Editing a nanobody against a bacterial carrier domain-containing protein

Target, a carrier domain-containing protein from bacteria: MLEKVRGIAADVLQVGTGEITPQSSTETIEGWDSLRHLSLILAFEQEFGVQFEPEDIDSMNSVERIVGVLEAKLDHRA

Starting nanobody, numbered sequentially along its chain: DVQLVESGGGSVQAGGSLRLSCAASGRTSSTLLMAWFRQAPGKEREFVVAILLRYRYASYADSVKGRFTISVDNAKDTVYLQMNSLKPEDTAVYYCAALRGPNVNNLDDFYWGLGTQVTVSS

Folding the sequences together gives this model.
Amino acid sequence: MLEKVRGIAADVLQVGTGEITPQSSTETIEGWDSLRHLSLILAFEQEFGVQFEPEDIDSMNSVERIVGVLEAKLDHRA
Amino acid sequence: DVQLVESGGGSVQAGGSLRLSCAASGRTSSTLLMAWFRQAPGKEREFVVAILLRYRYASYADSVKGRFTISVDNAKDTVYLQMNSLKPEDTAVYYCAALRGPNVNNLDDFYWGLGTQVTVSS
């Protein structure tokens, strides 16, 4: 899960995967602006086949938070 | 294809308000994201706000947060931009955009309207 999230985040945020850690966040990566954040949401929906809640989207402000939301969604996907 | 028609632009004094509309038509059912961009003379086209239509979830550029509000009608065919507390720096052509596919990599990933002029005088 984490490695897949890192790869997608690196591609969308246009940084090297080595720059993405679980602690990477909207506050630590300058390129993680409003538009790219929405792009990440769409990329994760497409890759994992999930739909988020607005509350999930608000909480997805770091890589480890994103992994947590995705893991929860995949556990509930029927 | 999606066709976008902006309206509501005009001239206003600083501190004033304007409401822009963007009517979308065509193959709109697959559109995931709609946005407003703006371009001032001599500058690059700049992001203002986008909304994820499924969630009605909006994210704003820092320069407009708290002053601008995006909304969408029940049919998700028209988006609005309420612009309050306008500043001369907000003067630009405002473009409506609709995401044509799942990716947001560059400006070619959008369908674009022709733009509407907003002028804010001091």

All structures and binding changes here come from computational predictions of the interface, and none is measured.

1. Where does R54K/Y55R land relative to the starting design in predicted binding? On par. In the binder's CDR2, Y55 hydrogen-bonds to target E45 and lies against target F52 and I57. Arginine keeps a hydrogen bond to that F52's backbone but otherwise turns to target Q51, which the binder's K54 also meets. Binder S59 and Y60 loosen their hold on target S34. Gains and losses seem to cancel, and the starting sequence remains the working design.

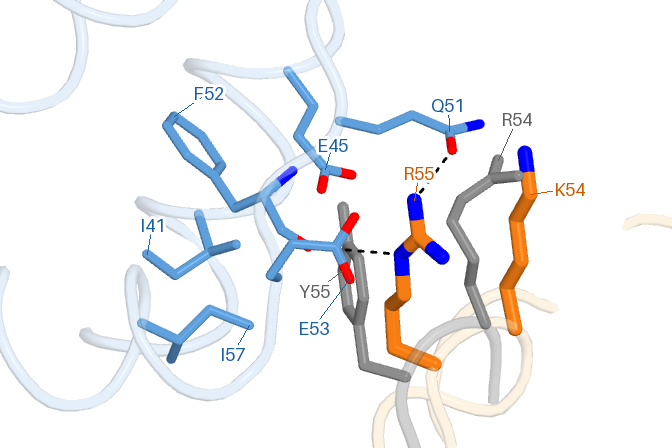
R54K/Y55R near target E45, Q51, F52 and I57, with old side chains in gray, new ones in orange and target residues in blue. These views use one predicted model apiece and draw its polar contacts as dashes; the discussion ignores those that don't recur across predictions.

2. Is L32R/A50Y positive, negative or null for predicted affinity? Negative, most likely. In CDR1, arginine trades contact with target L42 for a salt bridge to target E45, while the larger Y50 in CDR2 reaches target L38. Meanwhile, binder L52 loses its contacts with target L38, I41 and L42. Giving up that hydrophobic cluster probably costs more than the salt bridge returns, though either edit could be responsible. Both are dropped.

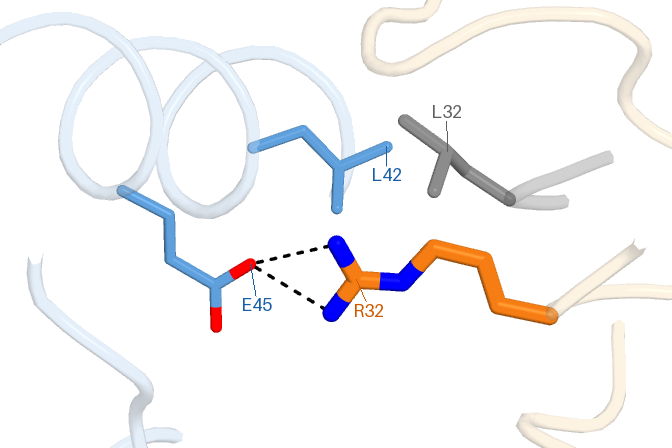
L32R beside target L42 and E45.

3. What's the predicted binding verdict on S59N? Indifferent: no real change. Serine at this CDR2 position hydrogen-bonds to target S34 and touches target L38. Asparagine keeps both neighbors, with its hydrogen bond going to the S34 backbone. One small polar side chain apparently does the job of the other, and the working design keeps S59.

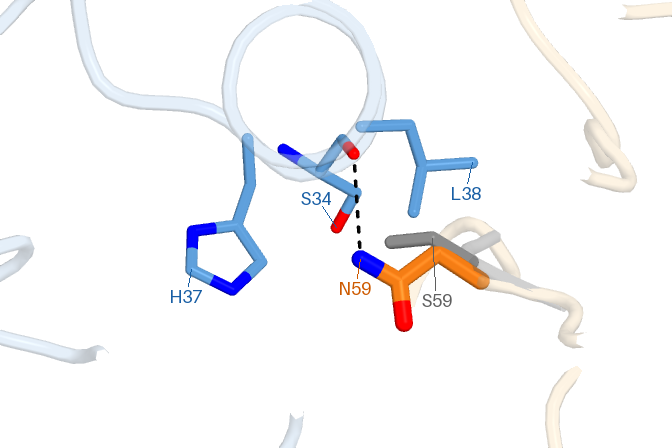
S59N with target S34, H37 and L38.

4. Where does the model place Y57F relative to the working design? About level. Removing the hydroxyl from this CDR2 tyrosine ends its hydrogen bond and contact with target D58, but the ring still rests against target L38 and I57. This suggests that the ring matters more than the hydrogen bond, for which water may compete. The binder keeps Y57.

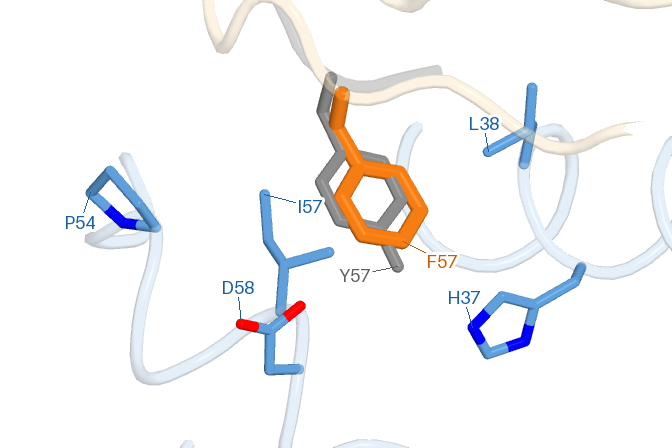
Y57F among target L38, P54, I57 and D58.

5. How does Y55H rate for predicted affinity: positive, negative or null? Positive, most likely. Histidine preserves the hydrogen bond to target E45 and the contact with target I57, while letting go of target F52. Nearby, binder Y57 gains contact with target P54. A smaller polar ring may fit better beside the glutamate and let its neighbor settle, even though it touches less of the target itself. Y55H enters the working design.

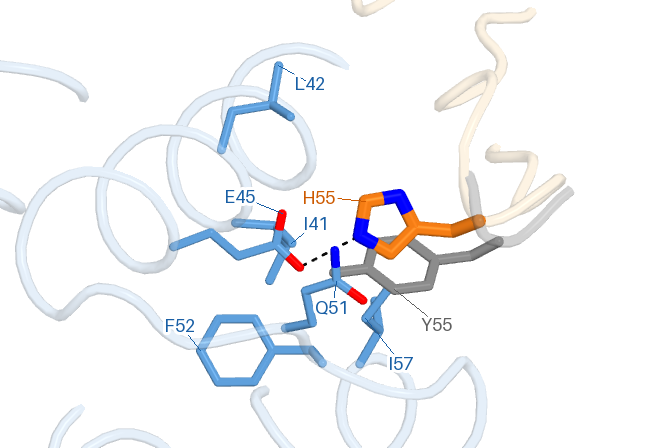
Y55H with target E45, F52 and I57.

6. What does the model conclude about R54K/S59H? Unfavorable: weaker predicted binding. Lysine only grazes target Q51, which arginine lay against. H59 still hydrogen-bonds to target S34 but loses target L38, and the backbones of binder Y60 and V104 lose their hydrogen bonds to target S34 and R36. New hydrophobic contacts from binder L33 and F37 evidently fall short of compensating. The cost cannot be assigned to either edit, and neither is kept.

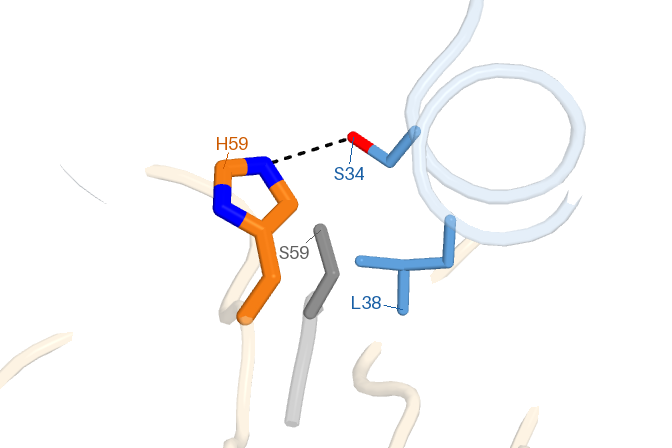
S59H next to target S34 and L38.

7. Where is N105H predicted to land against the working design? On par. This CDR3 position hydrogen-bonds to target R36 through its backbone, so the bond can survive a change of side chain. Histidine adds contact with target D11 but forms no hydrogen bond to it. That touch alone seems to be worth little, and N105 stays.

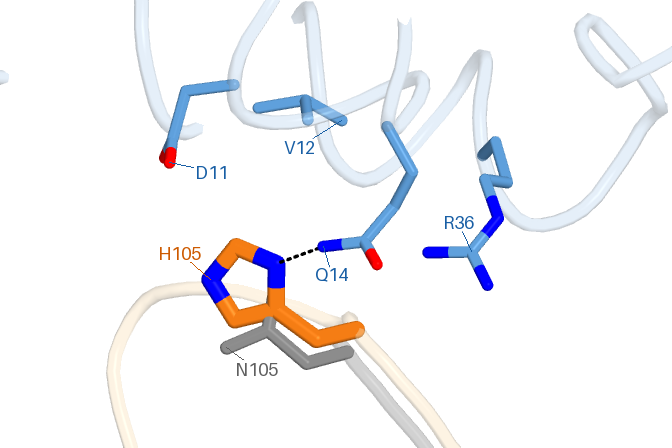
N105H facing target D11, V12, Q14 and R36.

8. Is the expected effect of H55Y/N103T on affinity positive, negative or null? Negative, most likely. The restored tyrosine regains target F52, and binder Y57 again loses target P54, reversing step 5. In CDR3, position 103 only skims target S39 with either side chain. The return to tyrosine is thus the likelier cause, although N103T is not tested alone. The working design keeps H55 and N103.

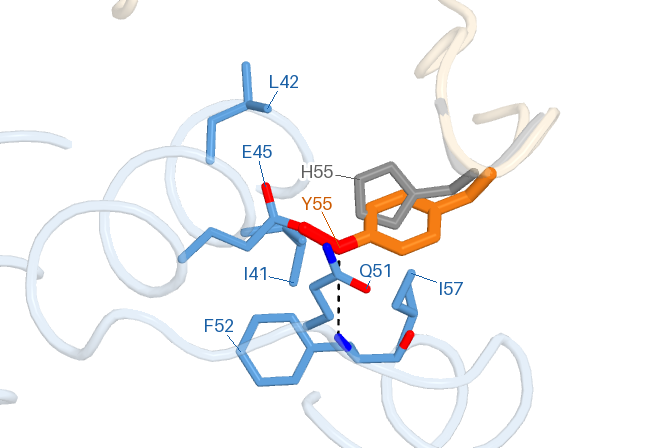
H55Y with target E45, F52 and I57.

9. What's the computed binding verdict on L32T/N105Y? Favorable: stronger binding. Threonine maintains the contact that leucine made with target L42. Y105 keeps the backbone hydrogen bond to target R36, lies against target D11 and Q14, and hydrogen-bonds to D11, though binder V104 loses its own backbone bond to R36. Tyrosine's long reach and hydroxyl plausibly supply what histidine lacked in step 7, but L32T may also contribute. Both edits are carried forward.

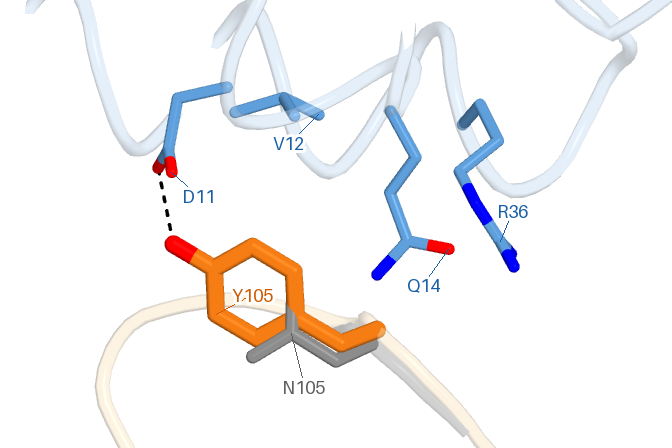
N105Y facing target D11, V12, Q14 and R36.

10. Where does L52Y/R54F fall in predicted binding relative to the working design? Far below it. In CDR2, L52 nestles against L38, I41 and L42 on a target helix, and the bulkier tyrosine loses L38. Binder R54 by now forms a salt bridge with target E45 and a hydrogen bond with target Q51, and phenylalanine can make neither. Binder H55 also loses its bond to target E45, and T32 slips off target L42. The pair appears to disturb both the hydrophobic center and its polar edge, and is discarded.

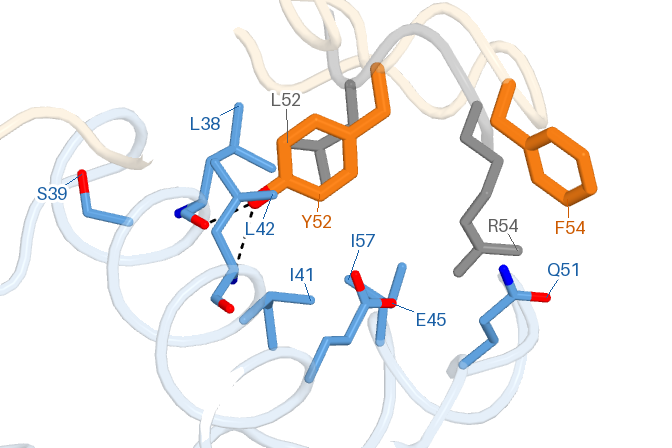
L52Y/R54F near target L38, I41, L42, E45 and Q51.

11. Does H55Q/S59N rate as positive, negative or null for modelled affinity? Positive, most likely. Glutamine retains the hydrogen bond to target E45 and the contact with target I57. N59 bonds to the backbone of target S34 and sits against both S34 and L38, while binder R54 loses its hydrogen bond to target Q51. These contacts do not clearly explain the gain. S59N made no difference in step 3, which hints at Q55, but the surrounding sequence has since changed. Both edits join the working design.

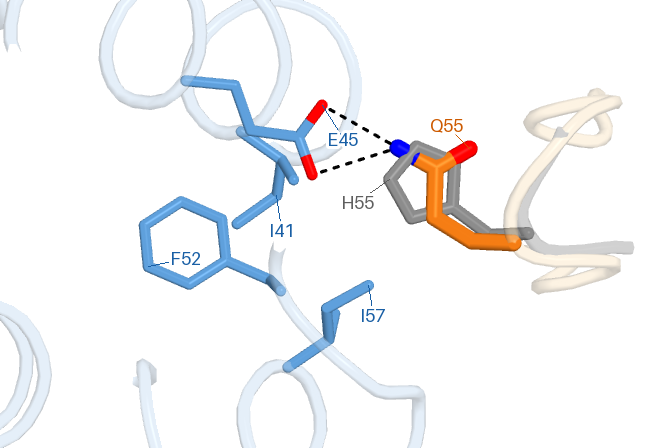
H55Q with target I41, E45, F52 and I57.

12. What's the verdict on predicted binding for L52R/N103Q? Strongly unfavorable: much weaker. R52 forms a salt bridge with target E45 but leaves target I41 and L42. Binder R54 loses its own salt bridge to that glutamate, and binder T32 and L33 both lose target L42. Q103 exchanges a hydrogen bond to target S39 for contact with target A43. A charge at the hydrophobic center probably does the most harm, while merely replacing an existing salt bridge, though N103Q may share the blame. Neither edit is kept.

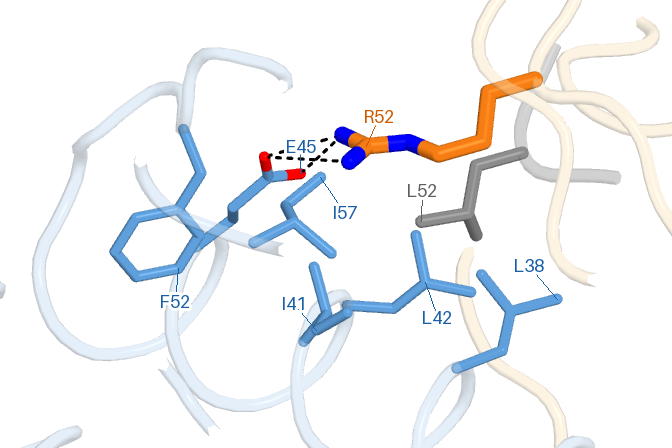
L52R among target L38, I41, L42 and E45.

13. Where does the Y105L variant rank against the working design in predicted binding? Below it. Leucine makes backbone hydrogen bonds to target Q14 and R36, but tyrosine's hydrogen bond to target D11 and its snug fit against D11 and Q14 are gone. Binder N103 also loses its bond to target S39. A purely hydrophobic side chain seems a poor match for this polar patch, and Y105 stays.

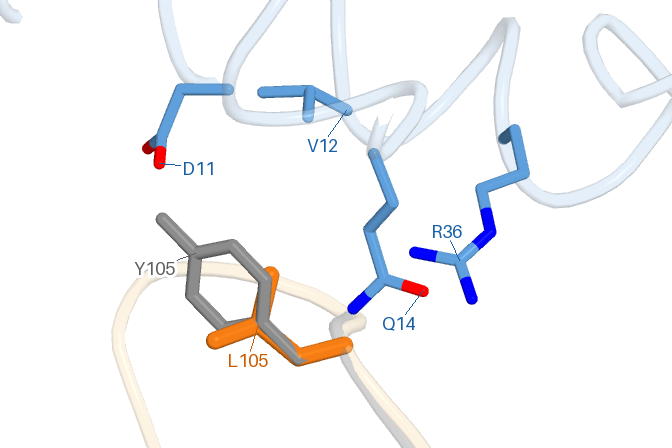
Y105L facing target D11, V12, Q14 and R36.

14. Is Y105V predicted to be positive, negative or null for affinity? Negative, most likely. The short valine keeps only the backbone bond to target R36, and binder N103 again lets go of target S39. Asparagine, histidine, leucine and valine all keep that R36 bond, yet none hydrogen-bonds to target D11. Tyrosine's advantage therefore probably lies in a ring that spans the patch and a hydroxyl that reaches the aspartate. The edit is dropped.

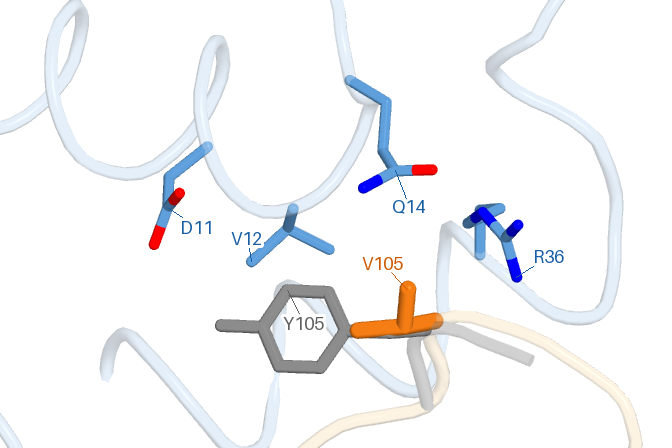
Y105V facing target D11, V12, Q14 and R36.

15. What's the model's binding verdict on F110Q? Strongly unfavorable: much weaker predicted binding. In CDR3, F110 rests against target L35, whereas glutamine finds no lasting contact with the target. Other hydrogen bonds from the loop disappear too: those of binder N103 and V104 to target S39, and of Y105 to target D11. The phenylalanine likely both covers an exposed leucine and holds CDR3 in shape. F110 stays.

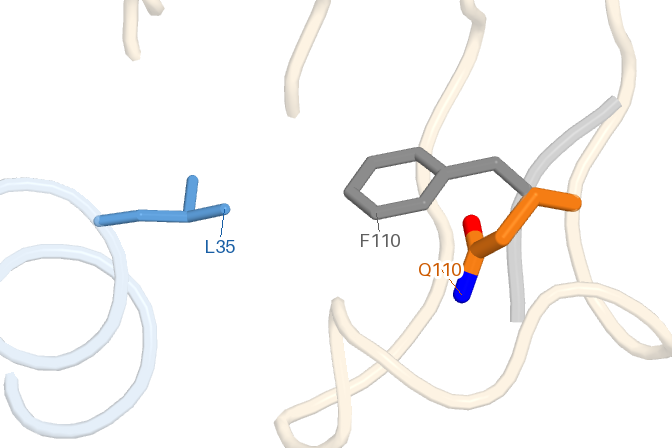
F110Q beside target L35.

16. Where does T32F/Q55T land relative to the working design, as computed? Below it. F32 touches target L42 as threonine did, so its bulk brings no new partner. T55 meets target P54 but loses the hydrogen bond to target E45 and the contact with target I57. Binder R54 gains a salt bridge to target E53, apparently without making up the difference. Threonine may be too short for position 55, although the two edits are not separated. Both are dropped.

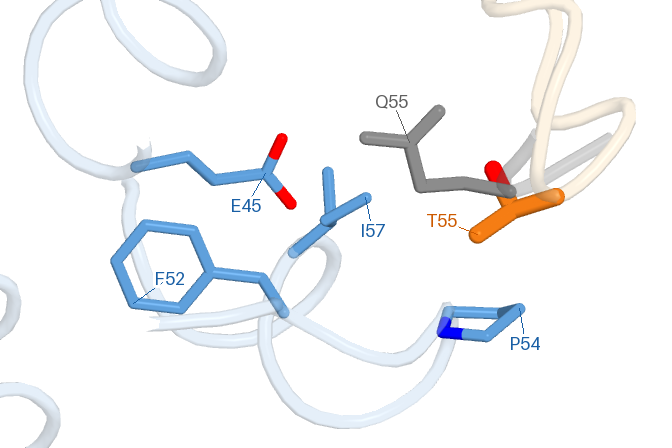
Q55T near target E45, F52, P54 and I57.

The best design overall is the one from step 11. It carries L32T/Y55Q/S59N/N105Y and is predicted to bind far better than the starting nanobody.

Its sequence is: DVQLVESGGGSVQAGGSLRLSCAASGRTSSTTLMAWFRQAPGKEREFVVAILLRQRYANYADSVKGRFTISVDNAKDTVYLQMNSLKPEDTAVYYCAALRGPNVYNLDDFYWGLGTQVTVSS

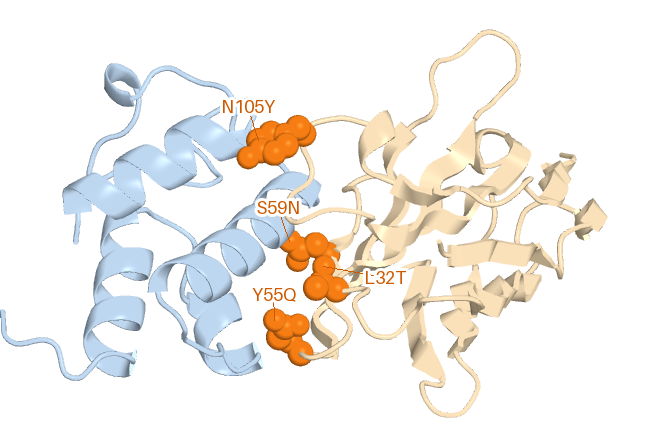
The whole final complex, with the target in pale blue, the binder in pale orange and the side chains that differ from the start as orange spheres.

The predictions favor a binder that covers the target's helical hydrophobic strip of L35, L38, I41 and L42. They favor leucine at binder position 52 and phenylalanine at 110, with L33 and framework F47 also covering the strip. Threonine suffices at binder position 32 to touch target L42. At binder position 57, either tyrosine or phenylalanine serves against target L38 and I57.

Around that strip, the predictions favor polar side chains of suitable reach. At binder position 55, histidine or glutamine hydrogen-bonds to target E45, and the best design has R54 forming a salt bridge alongside. Serine or asparagine at binder position 59 meets target S34. In CDR3, N103 bonds to target S39, and tyrosine at 105 is favored for reaching target D11 and Q14.

The predictions argue against a polar replacement for binder F110 and against aliphatic side chains at binder position 105. They also caution against bulk or charge at binder position 52, although that evidence comes from paired edits. Above all, they disfavor gaining a salt bridge to target E45 at the expense of contact with the hydrophobic strip.